Side-chain changes in a minibinder against a cupin domain-containing protein

The target was a cupin domain-containing protein from the Terrabacteria group.

Target sequence: MAMDVLKPDRSKAGPPERPEYFSGPVRLHNLRRPDAPGTAELIGVFFDRGARTIPHIHEADQVLYFVEGEGIVATERERRVLRAGEIAVIPGGIWHWHGATKASAMCHVSIKAVGPTDWSVEKKNWVDY

Starting binder sequence: GKSWKEQLQDYYYAYGYALEAMRMAKKKIKKAKDKEAGRRDYEEKEAVYKRTKAEYDAFRATR

Structure prediction before any mutation:
């Protein structure tokens, strides 16, 4: 078996299947589809300036590795700005959203087990960003 | 069309998704307005999990 070497590439990224889950332009590059227990889905996500997900909850932990630009990750309790080289670990089961700041476009790699996501959660203070 | 690897990915997606859906439904039983309906939802998810796992295992064994 050979290893996979992967890199997010905006030219290979496409529009989201569910654009209503985003506010602003976002493109996704499916880097790795899992095929066995213990493997994760890897998605490169390119956010234009100010673009972000709507709030959501999923049971799996989500790891966001920031590749370029400047992003925000938010929960009910905090908003954190992250830059290239930084990692956010979002525990499963918590309300959160993420995206690019108004100052910079951003790319992060999302690393998460496959599973359901609840996109119908209350918006809360998300509208204040 | 699809390669064996692409088909394996499809089988795993169904199995992995069903596992997490079952886990979610189990946690929701305590909060269910109708406890019996919540239990039936969990049992439905468990059945899908068992079926998709069996399908994944069988397909993987064809390699």
């Amino acid at each position: 078996m050979a290893m996979d070497v992967l890199k997010p590439d905006r030219s290979k990224a496409g529009p989201p299947e569910r654009p209503e889950y985003f506010s602003g332009p976002v493109r996704l590059h499916n880097l790795r589809r899992p095929d066995a227990p213990g493997t994760a889905e890897l998605i490169g996500v390119f956010f234009d300036r100010g673009a972000r997900t709507i709030p959501h909850i999923h049971e799996a932990d989500q790891v966001l590795y920031f590749v370029e630009g400047e992003g925000i990750v938010a929960t009910e309790r905090e908003r954190r700005v992250l830059r290239a080289g930084e990692i956010a670990v979002i525990p499963g089961g918590i309300w959160h959203w993420h995206g690019a700041t108004k100052a910079s476009a951003m790319c992060h790699v999302s690393i998460k087990a496959v599973g359901p996501t609840d996109w119908s959660v209350e918006k809360k203070n998300w509208v204040d960003y | 069309g699809k390669s064996w690897k692409e088909q394996l990915q499809d089988y795993y997606y169904a199995y992995g998704y069903a596992l997490e859906a079952m886990r979610m439904a189990k946690k929701k039983i305590k909060k269910a307005k109708d406890k019996e309906a919540g239990r039936r939802d969990y049992e439905e998810k468990e059945a899908v999990y068992k079926r998709t796992k069996a399908e994944y295992d069988a397909f993987r064994a064809t390699r």

All structures and binding outcomes were predicted by computation, and none was measured experimentally.

The first candidate, Q9Y, ranked worse than the starting design, which remained the baseline. Gln9, on the binder's first helix, lay against target Arg33 and Asp35 and formed hydrogen bonds with Arg33, including its backbone. Tyrosine touched the same residues without those bonds, suggesting that this loop of the target favored a polar partner of suitable reach over added bulk.

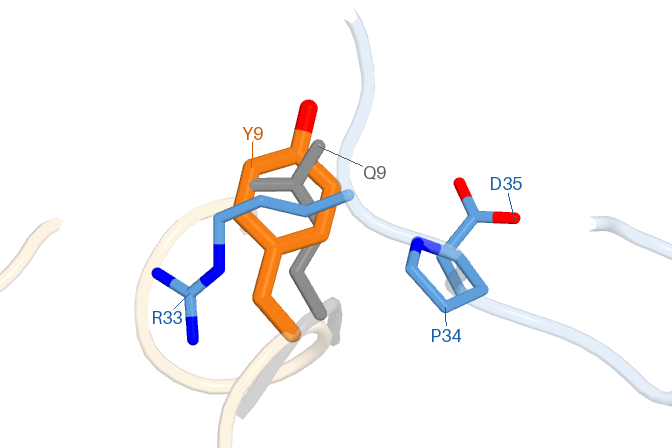
Q9Y beside target Arg33, Pro34 and Asp35, with the old side chain in gray, the new one in orange and target residues in blue. Dashes in these pictures mark polar contacts in a single prediction; a bond that most other predictions lack is treated as absent in the text.

A47V left the ranking about the same and was not kept. Neither alanine nor valine made a lasting contact with the target from this site on the binder's second helix, which probably explained the indifference.

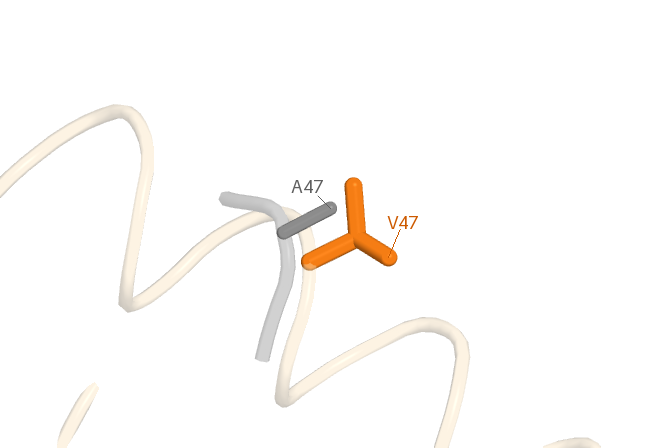
A47V, with no target residue near enough to be drawn.

A18G+M24W ranked better and became the baseline. Binder position 18 had no stable contact with the target before or after. Farther along the first helix, Met24 had rested against target Glu59 and Pro116, and tryptophan kept these partners while extending to Ile57 and His58. Its broad, rigid ring plausibly covered these neighboring loops more fully, although this candidate alone could not separate the two changes.

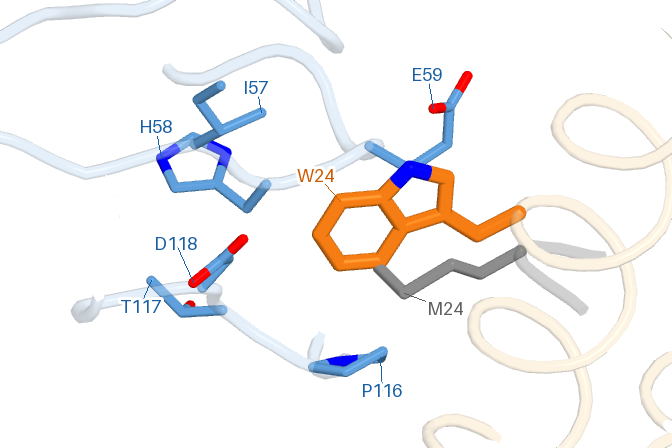
M24W among target Ile57 to Glu59 and Pro116 to Asp118.

Against the new baseline, W24Y ranked worse. Tyrosine stayed on target Glu59 and reached Gly93, but gave up Ile57, His58 and Pro116. Binder Ala21 also left target Pro116, and binder Lys27 lost its salt bridge to Glu59. New contacts from binder Tyr13 to target Arg33, Pro34 and Glu41 apparently did not compensate for the smaller ring.

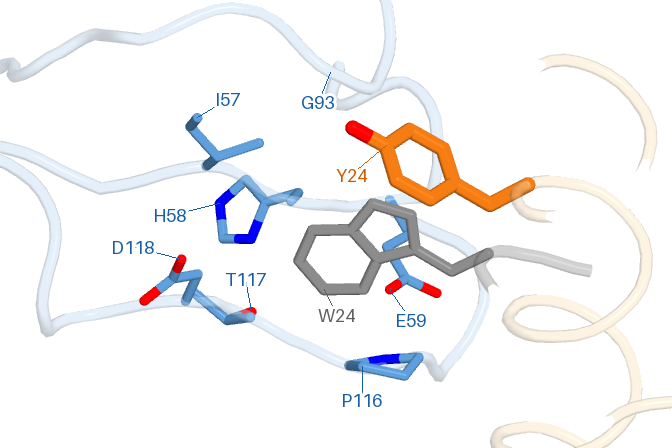
W24Y with nearby target residues, including Ile57, His58, Glu59, Gly93 and Pro116.

The pair Y17E+K27L ranked far worse. Glutamate at binder position 17 still met target Gly115 and Pro116, but placed a charge where an aromatic ring had lain against glycine and proline. Leucine at position 27 lost the salt bridge to target Glu59, and binder Ala21 and Trp24 both came away from target Pro116, although binder Tyr12 and Tyr13 gained contacts. Either change could have driven the decline.

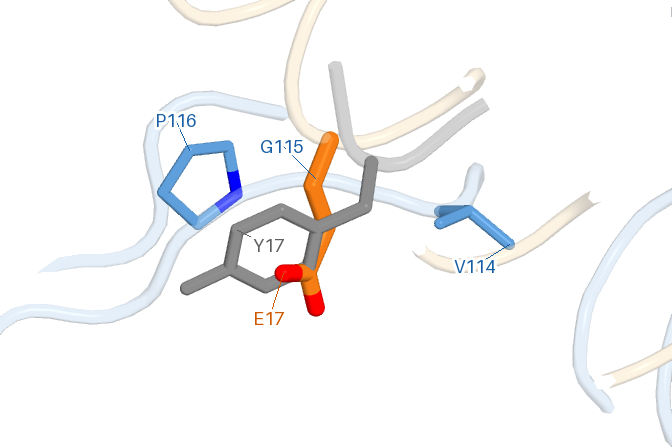
Y17E next to target Val114, Gly115 and Pro116.

L8K+W24Y also came out far worse. Binder Lys8 lay against target Asp35, as leucine had, without forming a salt bridge, while Asp35 lost its bridge to binder Lys5 and its packing with binder Tyr56. Binder Tyr24 retained target Glu59 and hydrogen-bonded to Asp118, but again left Ile57, His58 and Pro116. Because the drop exceeded that of W24Y alone, the lysine probably added a cost.

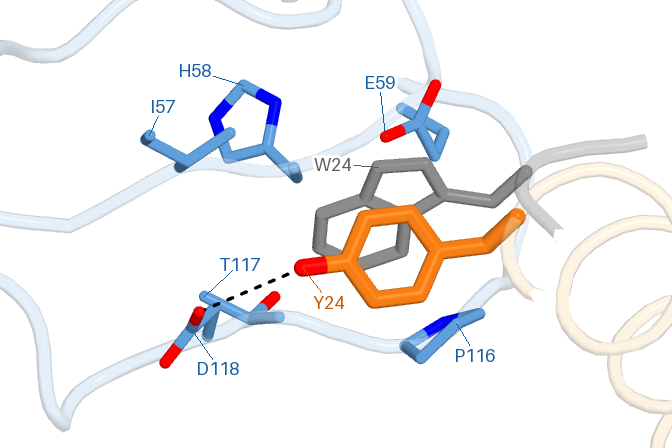
W24Y shown with target Ile57 to Glu59 and Pro116 to Asp118.

W24M, which restored the original methionine while retaining Gly18, ranked worse. The side chain held on to target Glu59 and Pro116 but no longer reached Ile57 or His58, and added packing by binder Tyr12 and Tyr13 did not make up the difference. This comparison isolated position 24 and supported tryptophan as a source of the earlier gain.

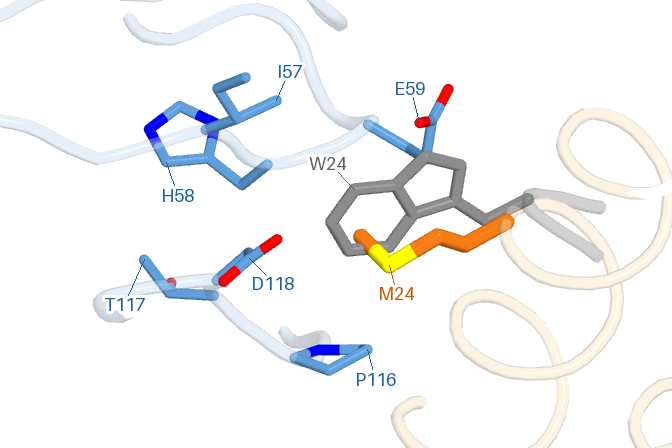
W24M near target Ile57 to Glu59 and Pro116 to Asp118.

With E20Q, the ranking was essentially unchanged, and the baseline stood. Glutamate and glutamine, which are similar in shape, both lay against target Gly115 from the binder's first helix. The negative charge therefore seemed to matter little there.

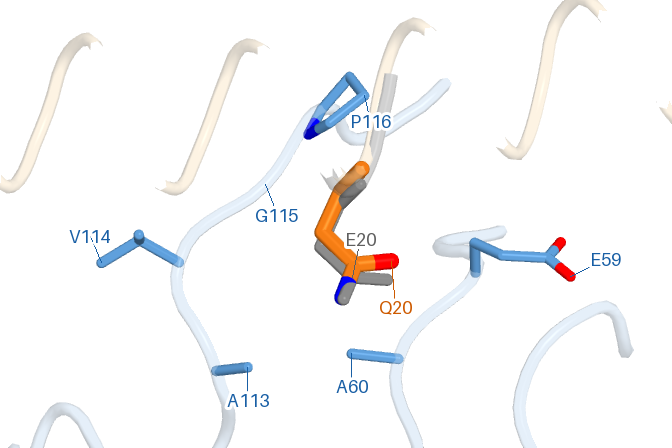
E20Q with target Glu59, Ala60 and Ala113 to Pro116.

L8R+D10Q ranked far worse, and the binder could not be placed reliably on the target. In the baseline, binder Leu8 touched target Asp35, and binder Asp10 formed a salt bridge with target Arg33. Removing that acid while adding a positive charge nearby may have disfavored the approach to Arg33, but the changes were not tested separately.

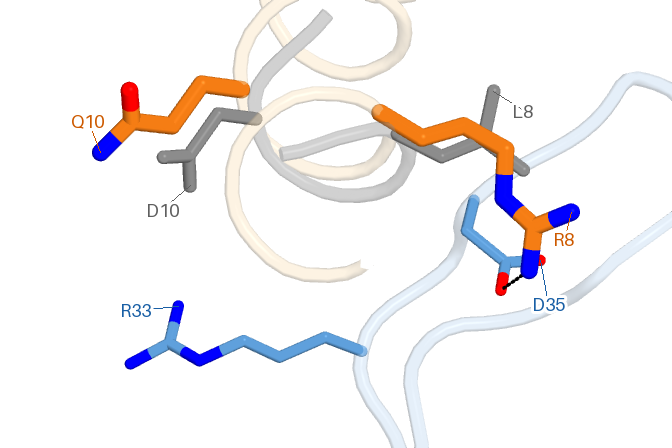
L8R+D10Q beside target Arg33 and Asp35.

Q9E ranked about level with the baseline and was not adopted. Glutamate preserved the packing against target Arg33 and Asp35 and exchanged glutamine's hydrogen bonds for a salt bridge with Arg33. Taken with Q9Y, this suggested that binder position 9 benefited from a polar link to the arginine, and that either a neutral or a charged link would serve.

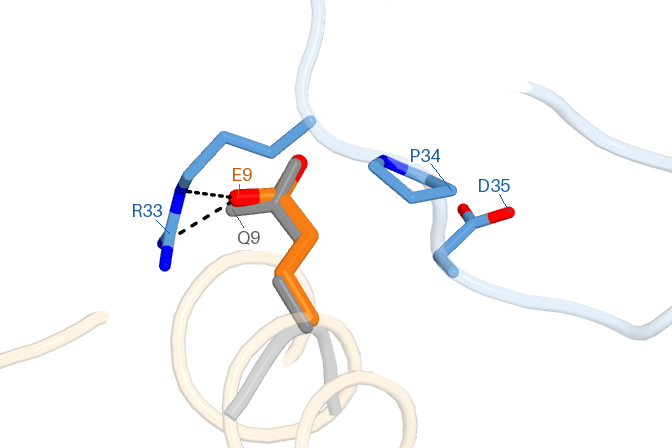
Q9E alongside target Arg33, Pro34 and Asp35.

The candidate carrying L8G+W24V ranked far worse and gave no dependable bound arrangement. Glycine removed the side chain that had met target Asp35, and valine was presumably too short to cover Ile57, His58, Glu59 and Pro116 as tryptophan had. Both residues are also relatively poor helix formers, so the binder's first helix may have suffered as well.

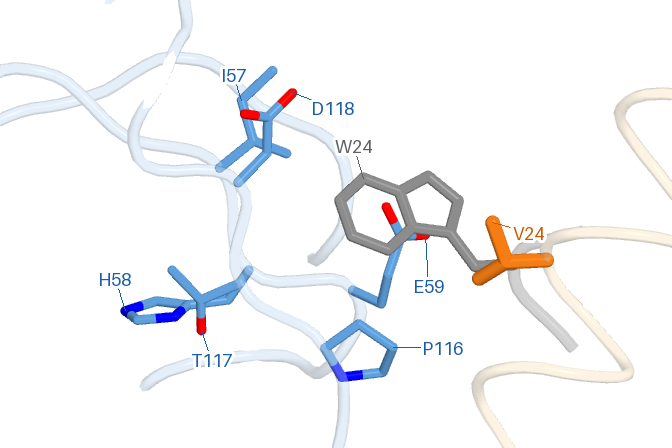
W24V with target Ile57 to Glu59 and Pro116 to Asp118.

Y12W+Y56W ranked far worse than the baseline. Binder Trp12 kept the tyrosine's contacts along target Pro34 to Pro37 and added Val114. On the second helix, however, binder Trp56 lost the packing against target Asp35 and Pro37 and the hydrogen bond to the Asp35 backbone. The binder also lost the Lys5 salt bridge, the Leu8 contact and the bond from Gln9 to the target Arg33 backbone, though Gln9 gained one to Asp35. Binder Glu20 came near the like-charged target Glu59. The larger rings may together have disturbed the fit.

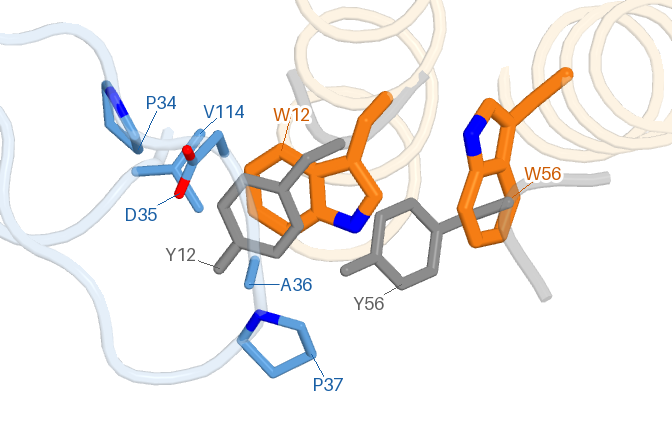
Y12W+Y56W around target Pro34 to Pro37 and Val114.

Combining changes as Q9Y+W24L gave a far worse ranking and left the binder's position uncertain. Tyrosine at binder position 9 had already cost the hydrogen bonds to target Arg33, and leucine offered less surface than tryptophan to the region around target Glu59. Disturbing both ends of the interface at once was a plausible cause.

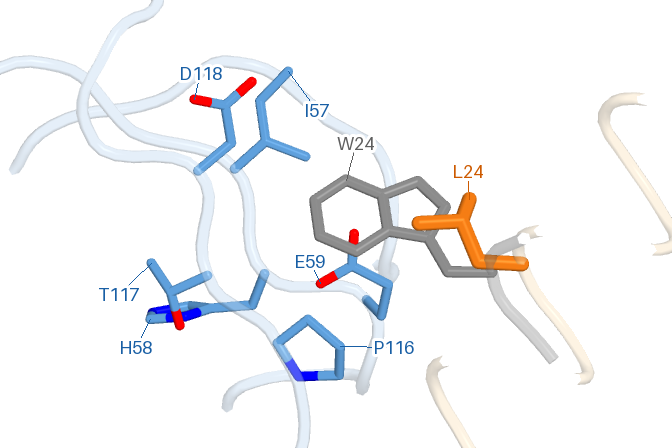
W24L beside target Ile57 to Glu59 and Pro116 to Asp118.

Y17H+Y56M likewise ranked far worse, with no trustworthy model of the complex. Histidine put a smaller, more polar ring where binder Tyr17 had covered target Gly115 and Pro116. Methionine lacked the ring and hydroxyl of binder Tyr56, which had engaged target Asp35 and Pro37. The share due to each change remained unknown.

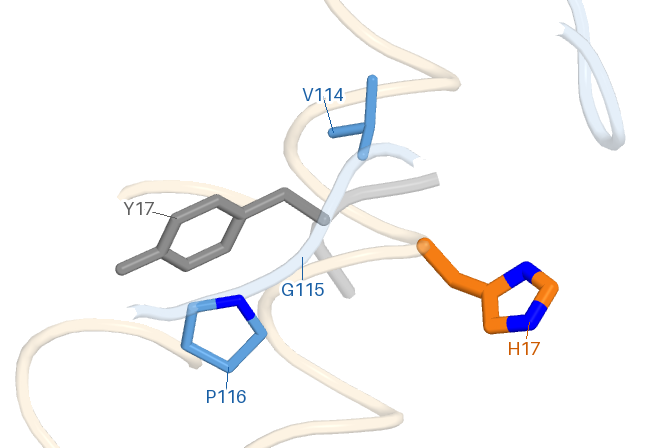
Y17H near target Val114, Gly115 and Pro116.

For K5L+L8M, the ranking was worse. Binder Leu5 still touched target Asp35 but could not reproduce lysine's salt bridge, and binder Met8 only grazed the aspartate that leucine had rested against. Binder Tyr56 also stopped packing there. The pair appeared to loosen the group of side chains surrounding Asp35.

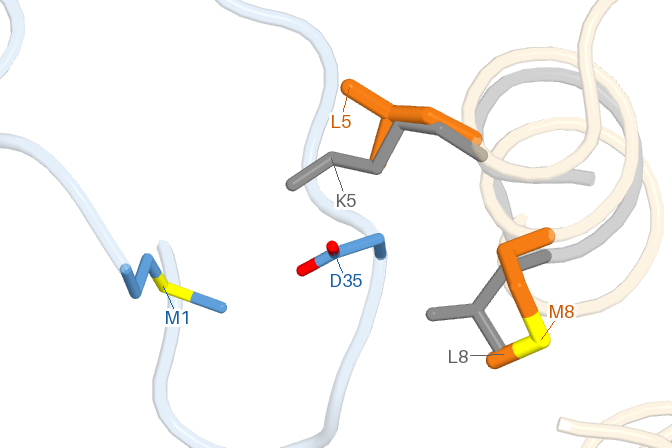
K5L+L8M with target Met1 and Asp35.

The single change Y12R ranked far worse, and no bound position could be assigned with confidence. Binder Tyr12 had lain along target Pro34, Asp35, Ala36 and Pro37. Although arginine could in principle pair with the aspartate, this stretch seemed to favor an aromatic face, which suits the nonpolar surfaces of proline and alanine.

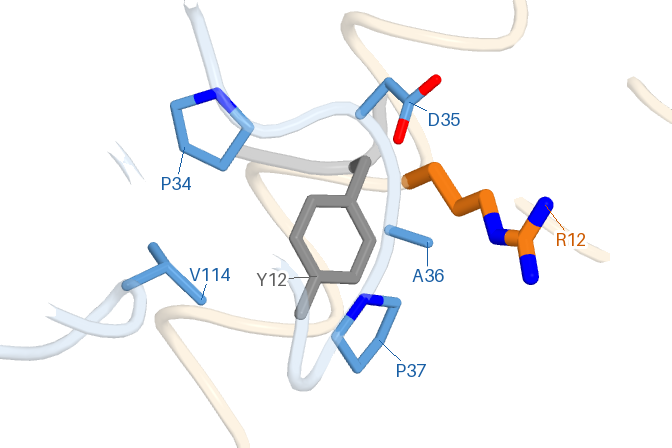
Y12R beside target Pro34 to Pro37 and Val114.

A21Q+W24K ranked far worse as well, and its placement on the target was unreliable. Binder Ala21 and Trp24 had both touched target Pro116. Glutamine may have crowded that site, while lysine, despite a charge complementary to target Glu59, had no broad ring to lay against Ile57 and His58.

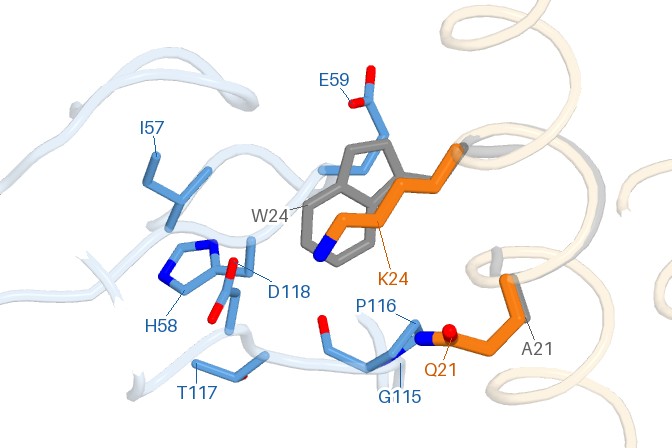
A21Q+W24K laid onto the baseline's pose, with target Ile57 to Glu59 and Gly115 to Asp118.

E20L made no appreciable difference to the ranking and was not carried forward. Leucine met target Gly115 as glutamate had, and binder Arg23 gained a salt bridge to target Glu59. The nonpolar side chain and the new bridge together brought no evident benefit.

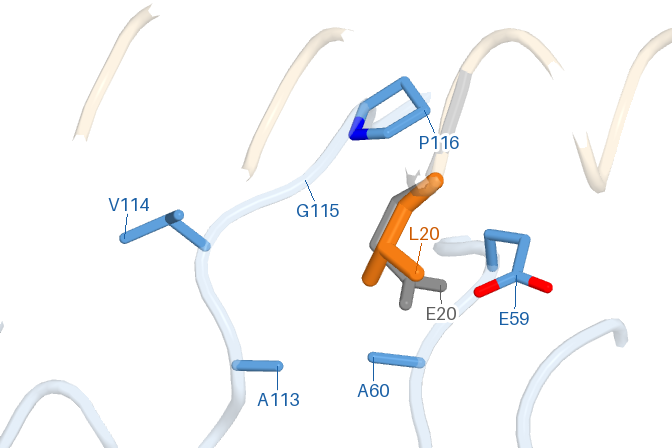
E20L among target Glu59, Ala60 and Ala113 to Pro116.

E20G ranked better and became the baseline. Glycine gave up the contact with target Gly115 and only brushed Glu59 and Pro116. Binder Arg23 replaced Lys27 as the salt-bridge partner of target Glu59, binder Tyr12 gained target Val114, and binder Ala21 left target Pro116. Removing the side chain may have let the helix settle more favorably against the loops. The contacts did not fully explain the gain, since the Arg23 bridge had also appeared with E20L.

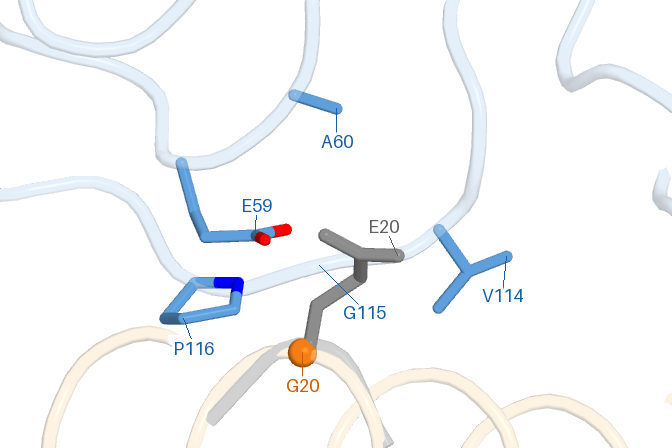
E20G with target Glu59, Ala60 and Val114 to Pro116.

The best design overall carried A18G+E20G+M24W. It ranked far better than the starting design, and its interface was predicted with confidence.

Final binder sequence: GKSWKEQLQDYYYAYGYGLGAMRWAKKKIKKAKDKEAGRRDYEEKEAVYKRTKAEYDAFRATR

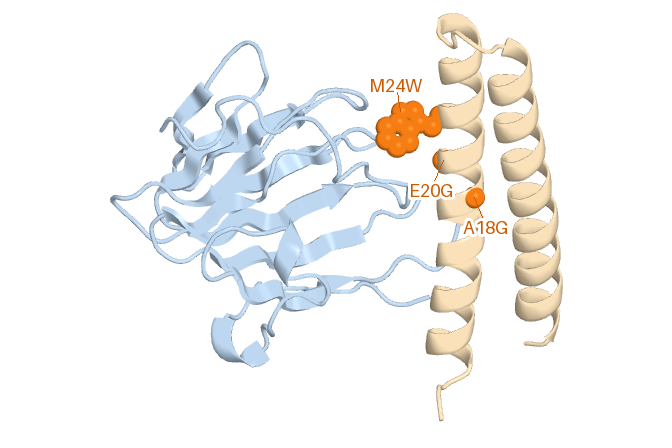
The whole final complex, with the target in pale blue, the binder in pale orange and side chains that differ from the start as orange spheres.

Overall, the predictions favored a helix that laid aromatic side chains against the target's loops, flanked by complementary polar groups. At target Arg33 to Pro37, this meant binder Tyr12 along the prolines, Tyr15 on Pro37, and Tyr56 reaching from the second helix to the Asp35 backbone. Target Asp35 was also met by the positive charge of binder Lys5 and the nonpolar Leu8, while target Arg33 was paired with binder Asp10 and a glutamine or glutamate at position 9.

At the other loops, the predictions favored tryptophan at binder position 24, spanning target Ile57 to Glu59, Pro116 and Thr117, and glycine at position 20. Binder Tyr13 and Tyr17 covered target Val114 to Pro116, and binder Arg23 supplied a positive partner for target Glu59. Single changes supported the preferences at positions 9, 12, 20 and 24; the others rested on paired changes or modelled contacts alone.

The predictions argued against smaller side chains at binder position 24, arginine at 12 and tyrosine at 9. Less specifically, they disfavored every paired change that replaced binder Leu8, Tyr17 or Tyr56.